# Changing a minibinder against a Streptomyces N-acetyltransferase

Our target was an N-acetyltransferase from Streptomyces.

Target sequence: MTTTPPTTPPPLRTERLDFTPYRPEDEDHFVALLRNEVVCRWMGQDQVPEPDLRTLYKAIFTDVYPQRLFDAWGIWHEGAYIGHAECKKTGNVDGHELIAALLPEYWGKGFGTEVVHGLMRHAADNLGLKEVYGMVGAENEASLALCRRLNARHVRDVVGEDGTVTKMILIPLTDTA

Starting binder: MSKELFELLKKELEKKRKKLKESGIEPTAENLKEPNSFIARFLFGTYKDTPEIKELIKKIINQ

Co-folded model of the target and the binder:
């Protein structure tokens, strides 16, 4: 075990991906990902001013990690930053939500599925959870197909003020094979 | 919560209040706290019931 302070989540590893706790020097990666217009659209998130994203990033080190508020990682493939992952309570659900975003050039390669499996393993093994949740845009067919393969249960629809529909999905952690 | 993070939360809540009012919907503690943005998901899943956040939400509702 490293001599690093114990306030970061454990790093994770999947077949191809490293989930690495953020470092101050990773700020531009985080900002670029979340300013990406395609990523924001996929997430159902309005564009966020860059200074606000930098404030949020600094909060990881001043608030999130020191107080263990939730788990957050950068996702790396062969040394390249490709995305962001969280496992946390959000208020959308009575439970933990898995949140992930990948740069568009890494879509369609099975990485999204791999990220979800890595987060599910973390939730089960490190947090002792029996289920987790996802908020999936109703038009996100790839994510919905993944949810079906995971025996996920639709909990309810959430309709935004602009008419967009997000599906609340429960993902069991005890029997997904 | 840092001062900068708290101001960001306040800005997000004021934005949500404005959108709700423009849609003809009265702001409530429940609908202001719906984490329907990345910033809101970052903040409300962790600080939803703190006294500071409760007081802020009261102030936003009563604007």
């Amino acid at each position: 075990m490293t001599t690093t302070p114990p306030t970061t989540p454990p790093p994770l590893r999947t077949e191809r991906l490293d989930f690495t706790p953020y470092r101050p020097e990773d700020e531009d990666h985080f900002v670029a990902l979340l300013r990406n217009e395609v990523v924001c659209r996929w997430m159902g998130q309005d564009q966020v001013p860059e200074p606000d994203l930098r404030t949020l990033y600094k909060a990881i080190f001043t608030d999130v990690y020191p107080q263990r508020l939730f788990d957050a990682w950068g996702i790396w493939h062969e040394g390249a930053y490709i995305g962001h992952a969280e496992c946390k309570k959000t208020g959308n659900v009575d439970g933990h939500e898995l949140i992930a975003a990948l740069l568009p050039e890494y879509w369609g390669k099975g990485f999204g599925t791999e990220v979800v499996h890595g987060l599910m393993r973390h939730a089960a093994d490190n947090l002792g959870l029996k289920e987790v949740y996802g908020m999936v845009g109703a038009e996100n067919e790839a994510s919905l197909a993944l949810c079906r393969r995971l025996n996920a249960r639709h909990v309810r629809d959430v309709v935004g003020e602009d008419g967009t529909v997000t599906k609340m999905i429960l993902i069991p952690l005890t029997d997904t094979a | 919560m840092s001062k900068e993070l708290f101001e960001l939360l306040k800005k997000e809540l004021e934005k949500k209040r404005k959108k709700l009012k423009e849609s003809g919907i009265e702001p409530t503690a429940e609908n202001l706290k719906e984490p329907n943005s990345f910033i809101a998901r970052f903040l409300f899943g962790t600080y939803k019931d703190t006294p500071e956040i409760k007081e802020l939400i009261k102030k936003i509702i009563n604007q």

Every structure and outcome here was computed from a model of the binding interface, and none was measured.

## Round 1: L8E

After L8E, the binder was predicted to hold the target far more loosely than the starting design did. L8, in the binder's first helix, had packed against the target's D52 and L56. With glutamate there, no reliable bound arrangement emerged. We can infer that a charge suited this snug, partly greasy spot poorly.

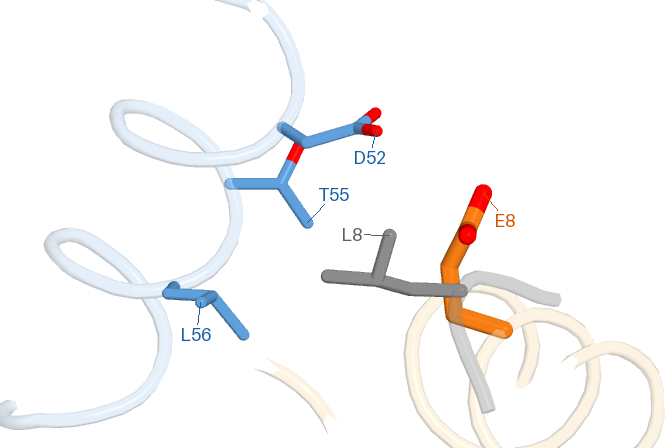
L8E near the target's D52, T55 and L56, with the old side chain gray, the new one orange and target residues blue. In every panel, a dashed line is a polar contact in that particular model; the discussion ignores those that don't recur across predictions.

## Round 2: F44S

For F44S, the computed verdict was much weaker binding than the start. F44, in the binder's third helix, had only grazed the target's T90, yet serine left the complex without a dependable placement. So small a contact hardly explained that; perhaps the ring supported the binder's own fold.

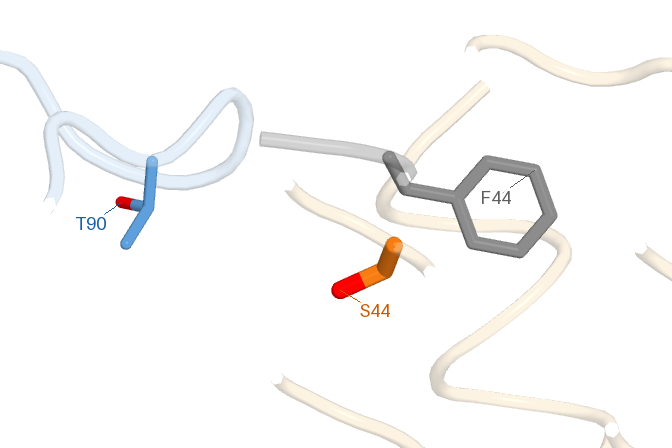
F44S beside the target's T90.

## Round 3: L8K

Introducing L8K sharply decreased predicted affinity relative to the start. You might expect lysine to pair with the target's D52, but the model again could not place the binder with confidence. Since both charges failed, the likely problem was losing leucine's packing on the target's D52 and L56.

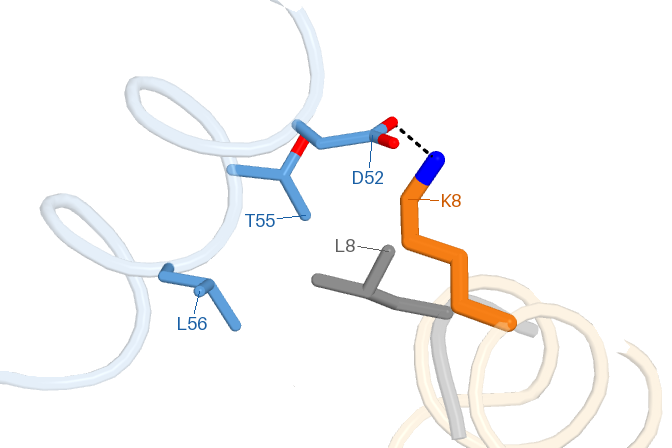
L8K with the target's D52, T55 and L56.

## Round 4: S2K

S2K was an affinity-reducing change in the model, compared with the start. S2, just ahead of the binder's first helix, had brushed the target's D63. Lysine merely brushed T62 and D63, forming no salt bridge. Meanwhile, the binder's Y47 lost its packing on the target's L69, which may have been the cost.

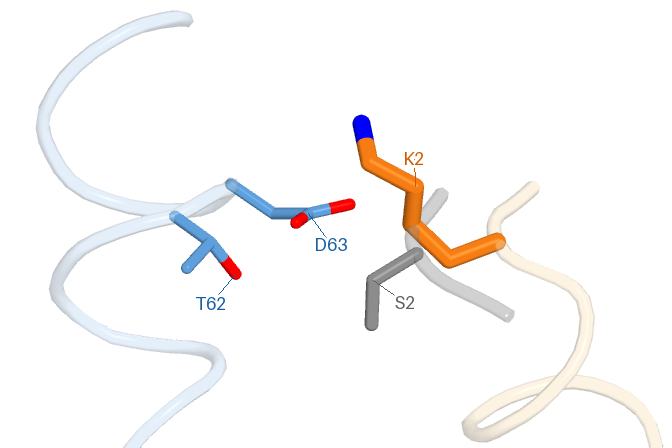
S2K near the target's T62 and D63.

## Round 5: I25V

With I25V, the complex was expected to form more readily than with the starting binder. Neither isoleucine nor valine at this binder loop position touched the target steadily, so the effect was presumably indirect.

Elsewhere, the binder's L5 gained packing on the target's T55, and its I39 gained a backbone hydrogen bond to the target's Q45. The binder's F38 exchanged the target's L56 for I99, while its R41 let go of I99. We carried I25V forward as the best design so far.

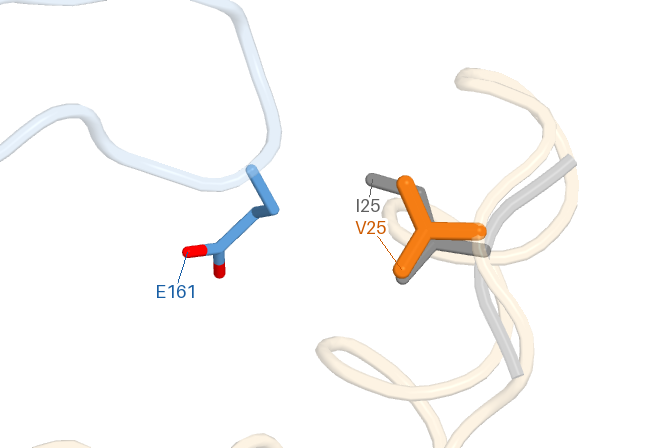
I25V and the target's E161.

## Round 6: R41Q

After R41Q, the modelled grip was looser than that of the best design so far. R41, in the binder's third helix, had packed on the target's T90 and formed a salt bridge with E97. Glutamine made a hydrogen bond to E97 and a backbone hydrogen bond to the target's K88. Those neutral bonds apparently could not replace a long, positive side chain facing an acid.

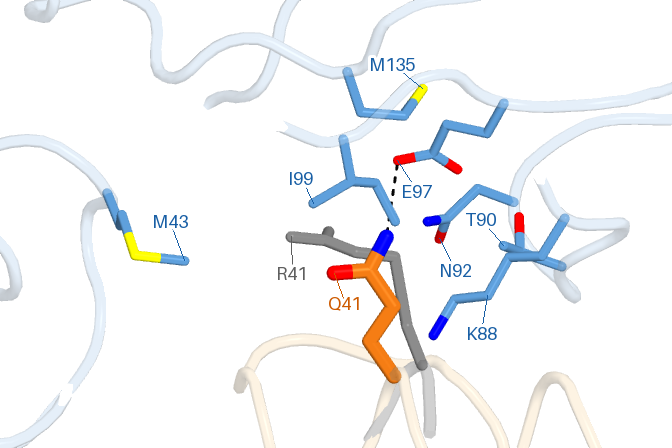
R41Q among the target's M43, K88, T90, N92, E97, I99 and M135.

## Round 7: I39G

For I39G, the prediction was greatly weakened binding against the best design so far. I39, also in the binder's third helix, had packed on the target's V48 and L56 and made a backbone hydrogen bond to Q45. Glycine scarcely reached V48 and L56, and the bond disappeared.

The binder shifted, bringing its E12 close to the target's like-charged D52. Its L43 picked up the target's L56, but isoleucine's hydrophobic bulk seemed necessary to keep the helix seated.

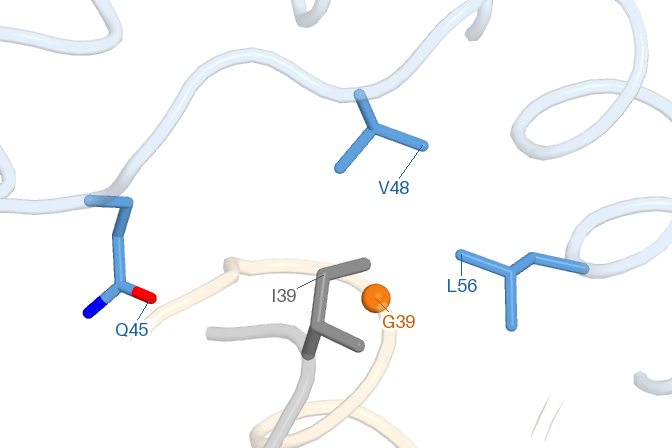
I39G with the target's Q45, V48 and L56.

## Round 8: K11G

Introducing K11G lowered computed affinity far below the best design so far. K11, in the binder's first helix, had formed a salt bridge with the target's D52; glycine made no lasting contact. Losing that charge pair was the likely cause, and glycine may also have loosened the helix.

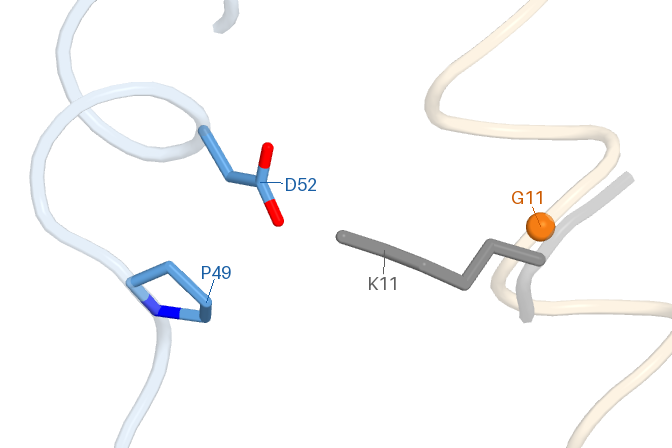
K11G near the target's P49 and D52.

## Round 9: F38H

F38H was predicted to reduce affinity relative to the best design so far. From the binder's third helix, F38 had nestled among the target's F30, L34, M43, Q45, H84, E86 and I99. Histidine kept the backbone hydrogen bond to Q45 but packed only on L34, M43 and Q45. The smaller, more polar ring apparently filled this largely hydrophobic pocket less well.

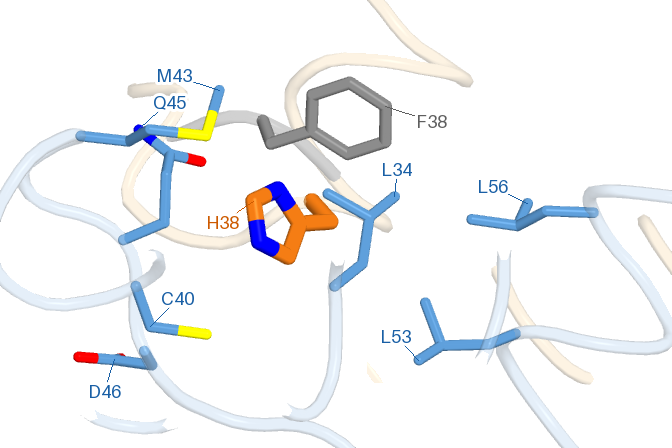
F38H among the target's L34, C40, M43, Q45, D46, L53 and L56.

## Round 10: L8D

With L8D, the complex was expected to form far less readily than with the best design so far. The binder's L8 had still packed on the target's D52 and L56, and aspartate yielded no trustworthy bound structure. Like glutamate and lysine, it put a charge where a hydrophobic side chain seemed to be needed.

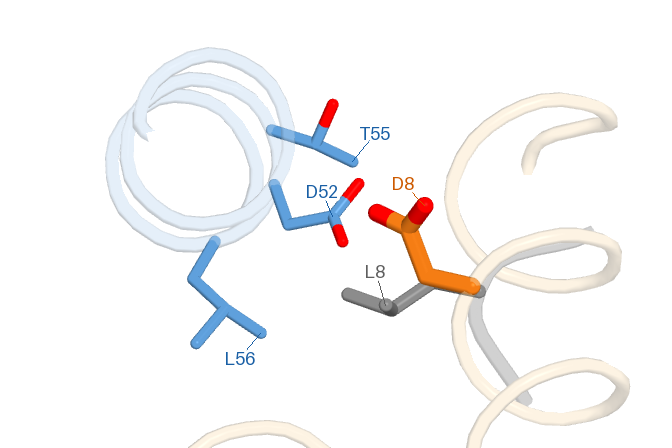
L8D laid onto the earlier design's pose, with the target's D52, T55 and L56.

## Round 11: E34R

After E34R, the binder was predicted to hold on more tightly than the best design so far. This binder loop position made no steady target contact before or after. The one gain was that the binder's R41 packed on the target's I99 again.

Reversing the charge may have suited the acidic target surface, or it may have settled the loop; the contacts could not tell us. E34R joined I25V in the best design so far.

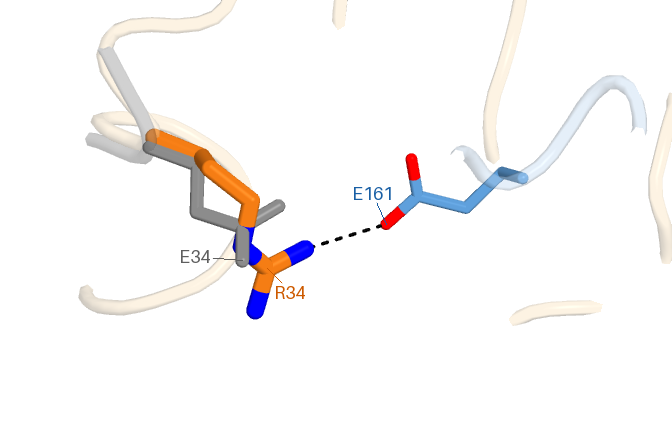
E34R and the target's E161.

## Round 12: F38H

For F38H, now alongside E34R, modelled binding was much weaker than in the best design so far. Histidine kept the target's L34 and M43 and the backbone bond to Q45, and added packing on Q45, but lost H84, E86 and I99. The binder's P35 also slipped off the target's T90 and G91.

New hydrogen bonds from the binder's N36 and S37 to the target's D46 and Q45, respectively, did not make up for this. Again, the pocket appeared to prefer phenylalanine.

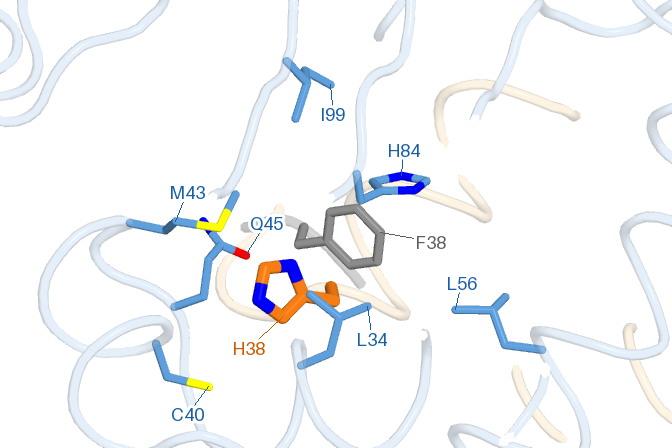
F38H among the target's L34, C40, M43, Q45, L56, H84 and I99.

## Round 13: K11H

Introducing K11H cut predicted affinity steeply from the best design so far. Histidine, shorter than lysine and mostly neutral, lost the salt bridge to the target's D52 and found no steady replacement. Glycine had lost the same bridge, which suggested that this binder position needed both reach and positive charge.

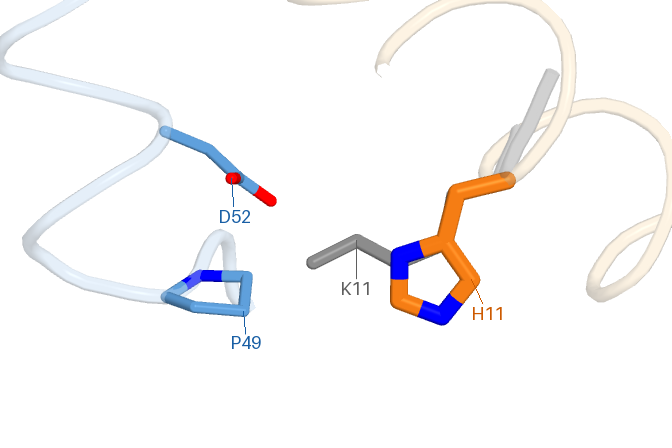
K11H near the target's P49 and D52.

## Round 14: K33M

K33M was a strongly affinity-reducing change in the calculations, against the best design so far. Neither side chain at this position in the binder's second helix made steady contact with the target. The binder's R41 lost packing on the target's T90 and E97, though it gained a backbone hydrogen bond to K88. Why the loss was so large remained unclear.

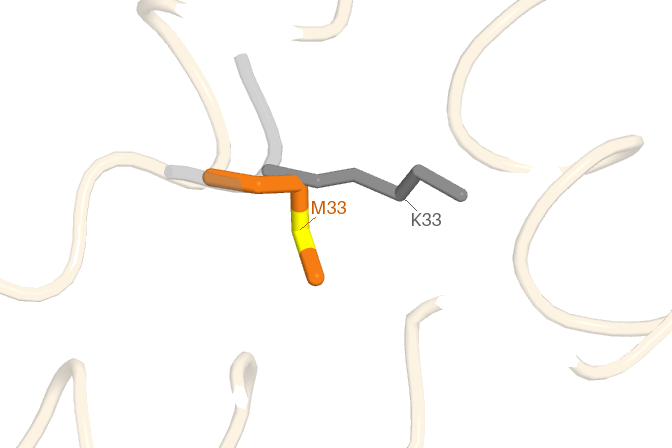
K33M, with no target residue close enough to be drawn.

## Round 15: F44Y

With F44Y, the complex was expected to form much less readily than with the best design so far. Neither ring touched the target steadily, though the binder's P35 and R41 lost packing on the target's G91 and E97, respectively. Tyrosine and serine both brought in a hydroxyl, so this position may have needed a wholly nonpolar side chain to support the binder's third helix.

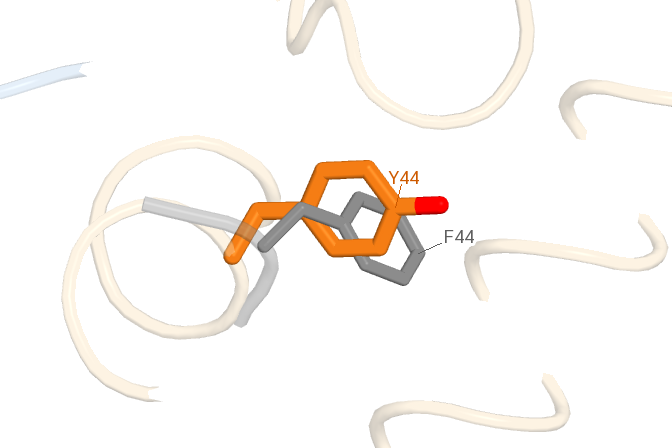
F44Y, with no target residue near enough to be drawn.

## Round 16: L20M

After L20M, the predicted hold was looser than that of the best design so far. In the binder's first helix, leucine and methionine both packed on the target's E161. The contacts therefore offered no explanation, although methionine's greater flexibility may have carried a cost.

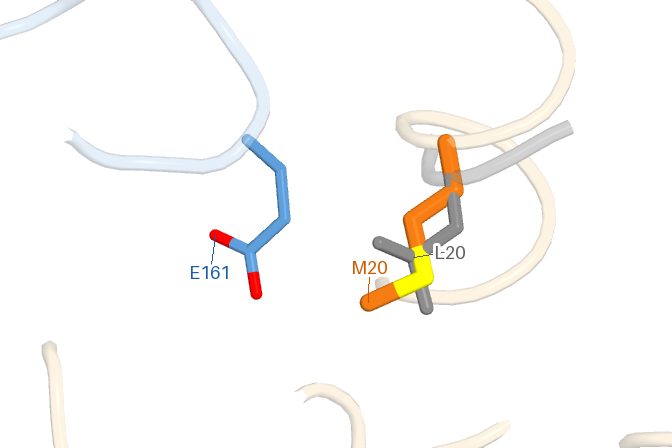
L20M beside the target's E161.

## What this target wants from a binder

The best design overall carried I25V and E34R. Its modelled interface was confident, and it was predicted to bind far better than the start.

Final binder: MSKELFELLKKELEKKRKKLKESGVEPTAENLKRPNSFIARFLFGTYKDTPEIKELIKKIINQ

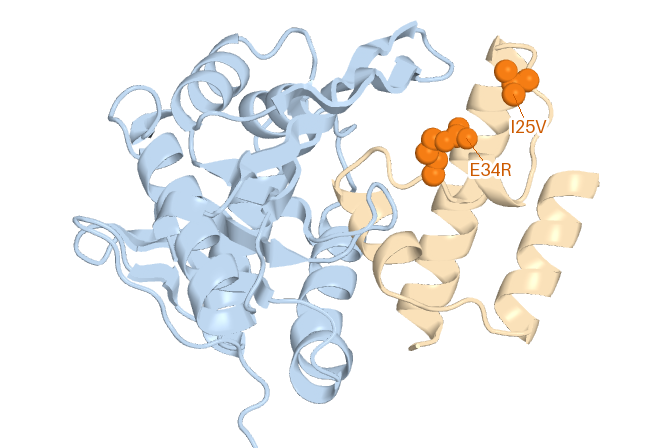
The whole final complex, with the target pale blue, the binder pale orange and the side chains that differ from the start as orange spheres.

The predictions favored a hydrophobic center. That meant the binder's L8 against the target's D52 and L56, its I39 against V48 and L56, and its F38 in the pocket lined by L34, M43, H84, E86 and I99. Around that center, they favored long, positive side chains, with the binder's K11 facing the target's D52 and its R41 facing E97.

Other contacts appeared in the final model but were never tested directly. The binder's K15 and K19 paired with the target's D46, its P35 lay along the target's T90–N92 loop, and its F42 packed on the target's L56, A59 and F70.

The predictions argued against a charge at binder position 8, histidine at 38, glycine at 39, and shorter, neutral residues at 11 or 41. They also preferred keeping the binder's S2, L20, K33 and F44. Finally, they favored V25 and R34, neither of which steadily touched the target, so positions outside the direct contacts deserved attention too.